Mutating a nanobody against a Vibrio Rap1a domain protein

The target is a Rap1a immunity protein domain-containing protein from Vibrio.

Target sequence: MMKKWIVLGLATLCSYSALASNQTTGGQLAIWCQAGPLSKPHNARLEGGCNGYLMGFIESHGFSQAQGNAALFCIPDSVSQTERVQTYIDFIKKNPEFKETSRIHAVTTALMRAYPCPVQKQMR

Starting nanobody, numbered sequentially along the chain: QVQLQESGGGLVQAGGSLRLSCAVSGSVARIYPMGWYRQAPGKQREFVASIFINGITFYRDSVKGRFTISRDNAKNTVYLQMNSLKPEDTAVYYCNADIIRRDDEPRIFEYWGQGTQVTVSS

A model of the two together, with the target as the first chain:
């Protein structure tokens, strides 16, 4: 009986270190982004994962910019979330070397190439 | 007229070190990420390392802890310090940069160097 409790406790302690952020690749994210309503089969969970990651990443970048950090990309207000998702899908197709990199590296590069910021522009 | 020029390649024994340099010349408004890719004969080109304008770096897993990328923004130059080299690191190494040429033309152009050979003998 005591051995079962020890195993459960060890598994809990080990799981803390296994959540390293580089486990999801750019290629895996692209698979999630292609799981939308027209995919076969449609997978709302994976589609939600794609949208949630991109929205969170872009919002966190905007928050960092509001704190005075330089922007890496400047997405125009006219660009929809659907367009941002398609931009990422197209980036991975054109740049297959990013399939095996971290998703944060792949997304950062994709958005920066698609949405460059104006040079030396003061935002007020 | 933007050009990327690599230097620092060569032949080295396994366990050795090399330092690659890549200088951007020409009229540029902004240089975004600079990075290194490599291609061995018969293989697809693969990402090695990149450094973003804000100093964030990314590395291919197989080179982490052995390679260090850095940039000197005043000189428009990126460096790749390669330590503990292995025969599987043998490749042509290409410098890459995403560049806005003019501040009134917010369009990124991707530029590549000609490549520099790195050969690691066993």

Every structure here, and every verdict on whether binding rises, falls or holds, is computed rather than measured.

What happens when the binder's CDR3 takes the mutations D98->G/I108->F?

Result: A large predicted loss, so the starting design remains the reference, the best design so far. Binder D98 forms a salt bridge with target R113 and touches target M112, while binder I108 rests on target P116. The mutant cannot be placed reliably on the target. Losing the charge pair is a plausible cause, but the two mutations are not separated.

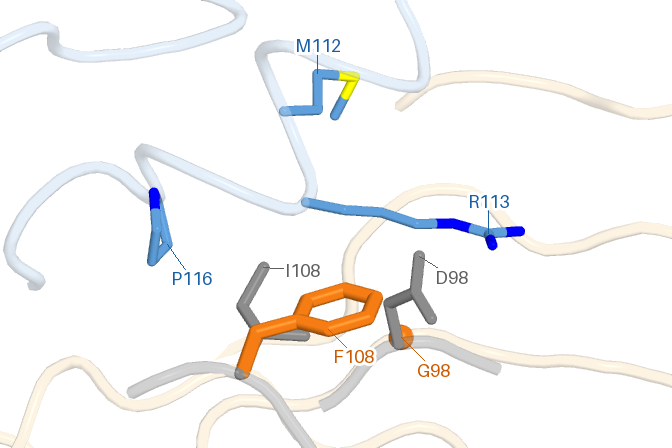
D98->G/I108->F near target M112, R113 and P116, with old side chains in gray, new ones in orange and target residues in blue. The close-ups each come from a single predicted structure, whose polar contacts are dashed; the discussion ignores those that don't recur across predictions.

How does P33->L, in CDR1, fare?

Result: A predicted gain, and the mutant becomes the reference. The proline lies against target M112, whereas the leucine only grazes target T109. Binder R30 also acquires a hydrogen bond to the backbone of target C117. Leucine's own contact explains little, so removing the rigid proline may let the loop settle differently.

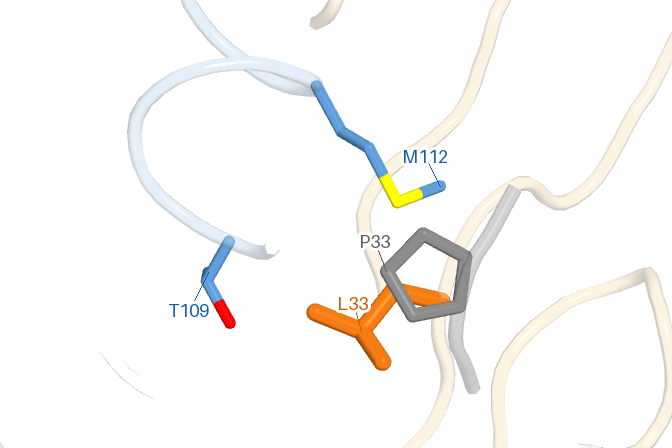
P33->L beside target T109 and M112.

With L33 in place, what comes of R30->K/S50->G?

Result: The predicted loss is large, and both mutations are dropped. In the reference, R30 of CDR1 bonds to the backbone of target C117 and leans on target V119, and S50 of CDR2 hydrogen-bonds to target H105. No dependable complex emerges for the mutant. Lysine keeps the charge but alters the bonding geometry, and glycine has no hydroxyl, so either could be responsible.

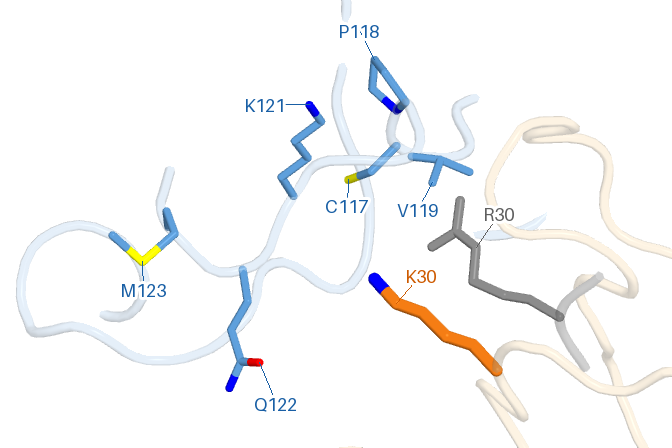
R30->K with target C117, P118, V119 and their neighbours.

What does F58->S do in CDR2?

Result: It brings a large predicted loss, and the reference stands. The binder's ring covers I104 and H105 on a target helix, and with serine the binding position becomes uncertain. A small polar side chain probably cannot replace that broad contact.

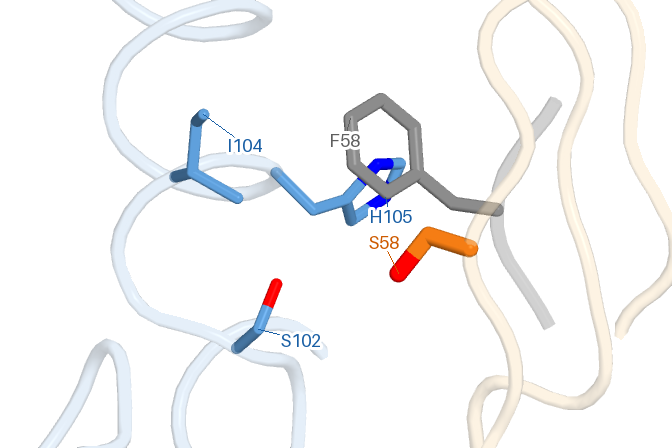
F58->S next to target S102, I104 and H105.

Suppose CDR1 and CDR3 change together, as A29->L/E110->V. Which way does the prediction move?

Result: A large predicted gain makes this the new reference. Binder A29 has no steady partner, but leucine reaches target V119 and R124. Binder V110 gives up glutamate's salt bridge with target R113 yet still lies against that residue. Elsewhere, binder L33 settles onto target T109 and binder I100 onto target V119, while binder R30 loses its bond to target C117 and binder D103 leaves target V119. Added nonpolar contact may outweigh the lost polar links, though neither mutation can be credited alone.

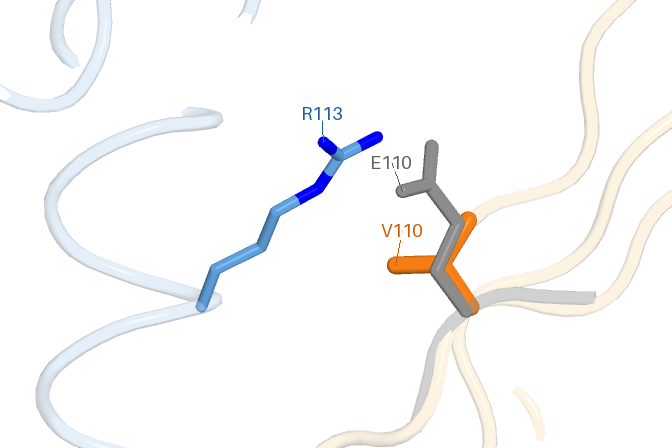
E110->V at target R113, with the old binder laid onto the new pose.

What about I53->Y, in CDR2?

Result: A predicted loss, so isoleucine stays. Binder I53 only brushes target L72. Tyrosine sits against it and hydrogen-bonds to the backbone of target A71, but binder L33 loses its contact with target T109. The local contacts do not explain the loss; perhaps fitting the ring shifts the binder elsewhere.

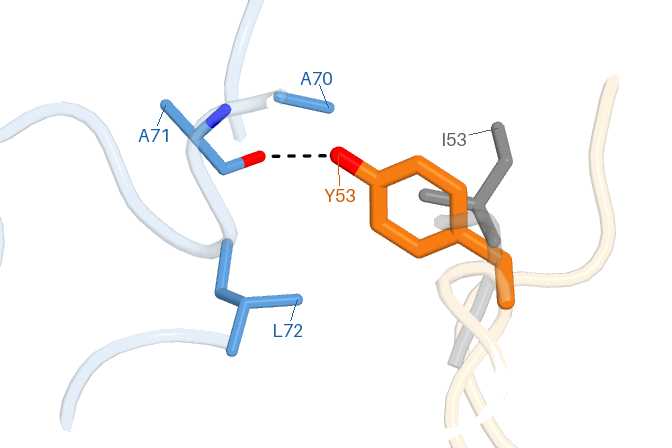
I53->Y alongside target A70, A71 and L72.

How does the design respond to F52->R/N54->K in the same loop?

Result: With a large predicted loss, and the pair is discarded. Binder F52 nestles among target H105, T108 and M112, and binder N54 meets target L72. The mutant has no trustworthy placement. Two long, positive side chains probably suit this largely uncharged patch poorly.

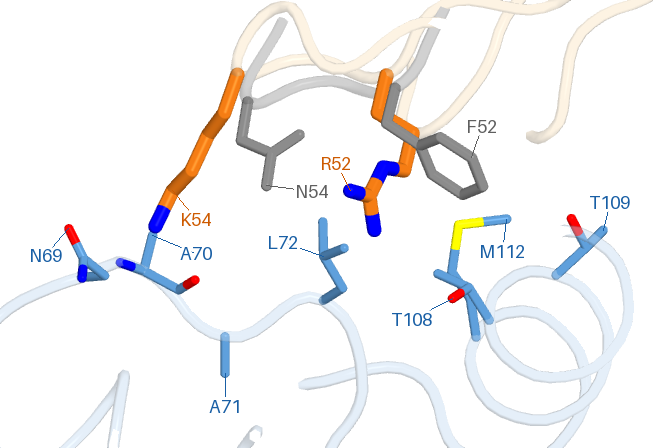
F52->R/N54->K laid onto the earlier design's pose, near target L72, T108 and M112.

And if the step is F52->L/I108->G, across CDR2 and CDR3?

Result: This is a predicted loss, leaving the reference unchanged. Binder L52 keeps target M112 and reaches L72, but gives up the ring's contacts with H105 and T108. Binder I108 spans target R113 and P116, whereas glycine scarcely reaches P116. Binder F58 and R107 pick up target T108 and P116 respectively, but binder L33 and D98 both lose target M112, and L33 also loses target T109. The smaller side chains seem to loosen the fit along the helix.

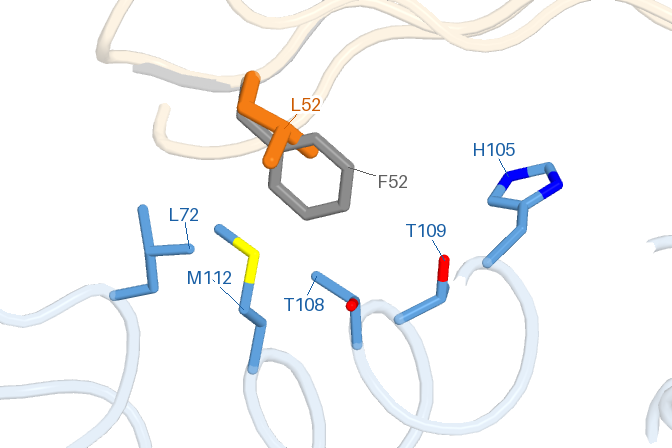
F52->L among target L72, H105, T108, T109 and M112.

Where does Y32->M/E105->P, in CDR1 and CDR3, lead?

Result: To a predicted gain, and both mutations join the reference. Binder position 32 touches target M112 before and after, and binder position 105 has no steady target contact in either form, so the contacts do not account for the gain. Methionine may fit more easily, or proline may stiffen CDR3 in a useful shape.

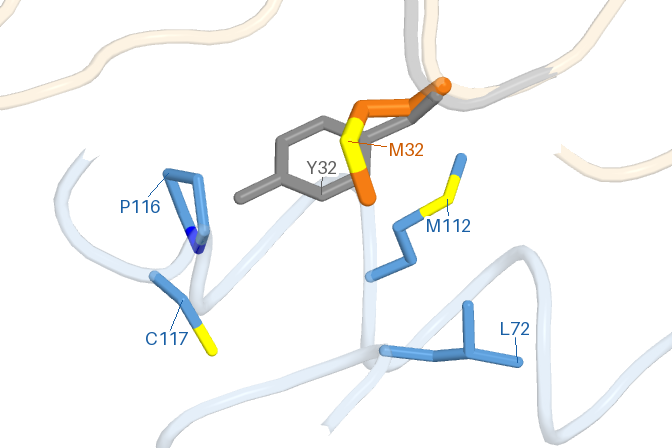
Y32->M near target L72, M112, P116 and C117.

What follows from F58->L in CDR2?

Result: A large predicted loss, so phenylalanine is kept. Leucine holds target H105 but not I104. Further away, binder framework residue R45 loses its salt bridge with target E97, and binder P106 comes off target C117 and P118. Since serine also does badly here, the position appears to need the ring's size and shape, and hydrophobicity alone seems insufficient.

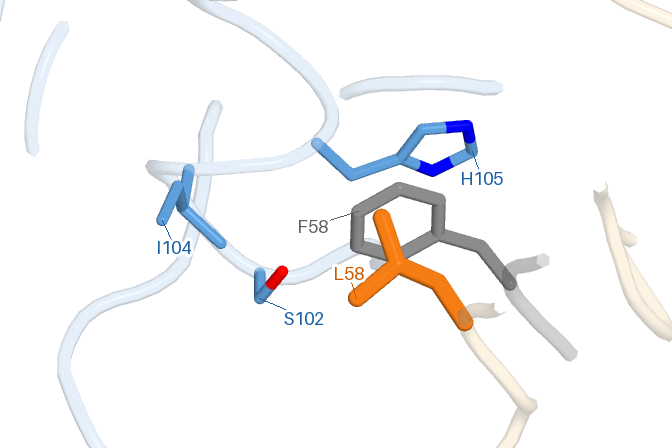
F58->L beside target S102, I104 and H105.

How does the combination F52->L/I108->F compare with the reference?

Result: It shows a large predicted loss and is set aside. Binder L52 touches target T108 and M112 but misses H105, while binder F108 meets target R113 and P116 just as isoleucine does. Binder L33 and D98 again lose target M112, and binder P106 trades target C117 for V119. The losses shared by both L52 mutants suggest that the ring at 52 helps seat the binder, though leucine is never tested alone.

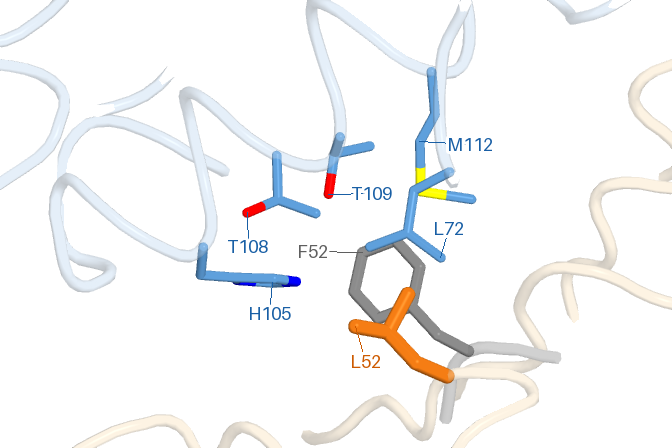
F52->L with target H105, T108, M112 and nearby residues.

What is the effect of M32->F/I100->E, in CDR1 and CDR3?

Result: The reference holds, because the predicted loss is large. Binder F32 retains target M112 and adds Q122. Binder I100 rests against target V119, which glutamate hardly reaches, and binder P106 loses target C117 and P118. A charge facing a nonpolar valine is a likely cost, although the bulkier ring at 32 could contribute.

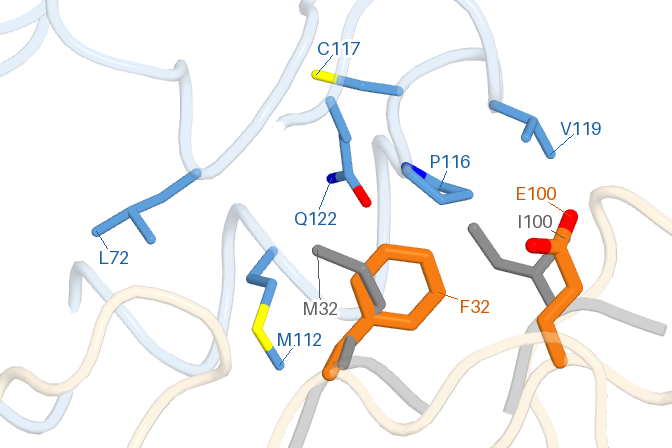
M32->F/I100->E near target M112, V119 and Q122.

What does R30->I, in CDR1, do by itself?

Result: Predicted binding is essentially unchanged, and the reference keeps arginine. Binder R30 lies along target V119, while isoleucine skims target V119, Q122 and M123. Binder M32 gains target Q122 as binder P106 loses target P118. In this design, the positive charge at 30 seems dispensable.

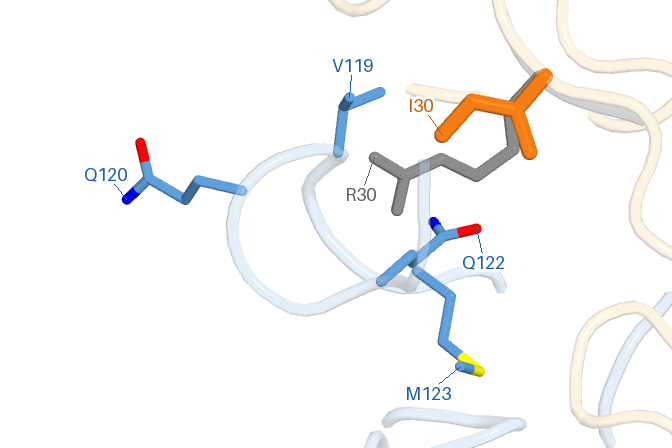
R30->I beside target V119, Q120, Q122 and M123.

How does M32->V/D98->L turn out?

Result: As a large predicted loss, with neither mutation kept. Binder M32 and D98 both touch target M112, and D98 pairs with the charge of target R113. The mutant finds no reliable binding position. Both steps that remove D98 end this way, which points to the salt bridge, but each carries a second mutation.

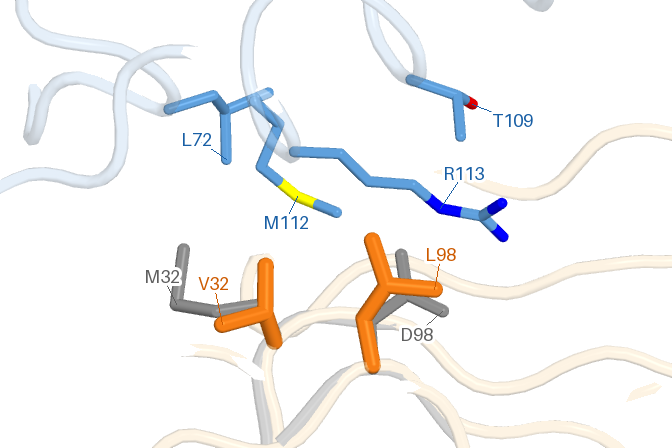
M32->V/D98->L laid onto the earlier design's pose, near target L72, T109, M112 and R113.

What happens with I53->F/F58->S in CDR2?

Result: A large loss is predicted, and the reference stays. Binder F53 lies against target A70 and L72, where isoleucine makes only glancing contact with L72. Binder S58 keeps target H105 but loses I104. The binder's R45 salt bridge to target E97 also goes, as do the close fit of binder D98 against target R113 and that of binder I108 against target P116. Since F58->S is damaging alone, it probably drives this loss too.

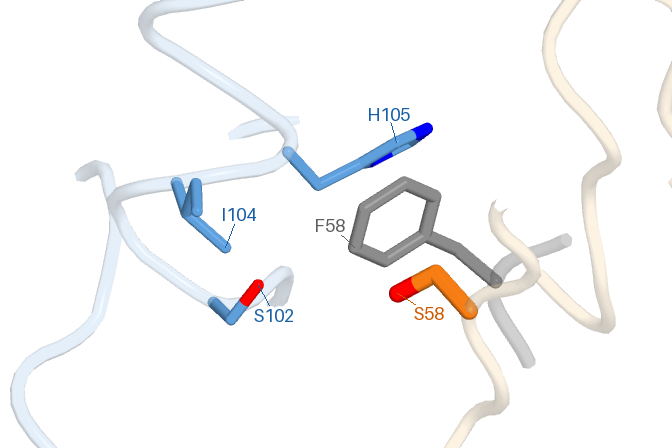
F58->S near target S102, I104 and H105.

The best design overall carries A29->L/Y32->M/P33->L/E105->P/E110->V. It shows a large predicted gain over the start, and its interface is modelled with confidence.

Final sequence: QVQLQESGGGLVQAGGSLRLSCAVSGSVLRIMLMGWYRQAPGKQREFVASIFINGITFYRDSVKGRFTISRDNAKNTVYLQMNSLKPEDTAVYYCNADIIRRDDPPRIFVYWGQGTQVTVSS

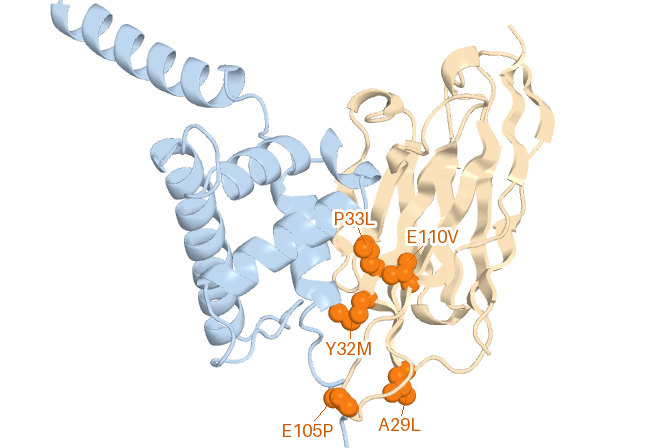
The whole final complex, with the target in pale blue, the binder in pale orange and side chains that differ from the start as orange spheres.

So what does this target want from a binder? Along the target helix from I104 to R113, the predictions favor aromatic and nonpolar cover. The clearest case is binder F58 over target I104 and H105. Binder F52 over target H105, T108 and M112 also looks important, though that evidence comes from paired mutations. Binder L33, a predicted gain on its own, joins binder M32 around target M112.

On the target loop from P116 to V119, the favored design offers mostly nonpolar side chains: binder L29 and I100 at target V119, and binder P106 and I108 at target P116. Its polar links include binder D98 to target R113, binder S50 to target H105, and framework R45 and R60 to target E97 and E100 respectively. A second acid facing target R113 appears unnecessary, since valine serves at binder position 110.

The predictions disfavor shrinking binder F58, along with combinations that replace F52, remove D98, or bring new charges to binder positions 52, 54 or 100. Larger rings at binder position 53 add local contacts without a predicted gain, so a new contact is best judged by what happens to the rest of the interface.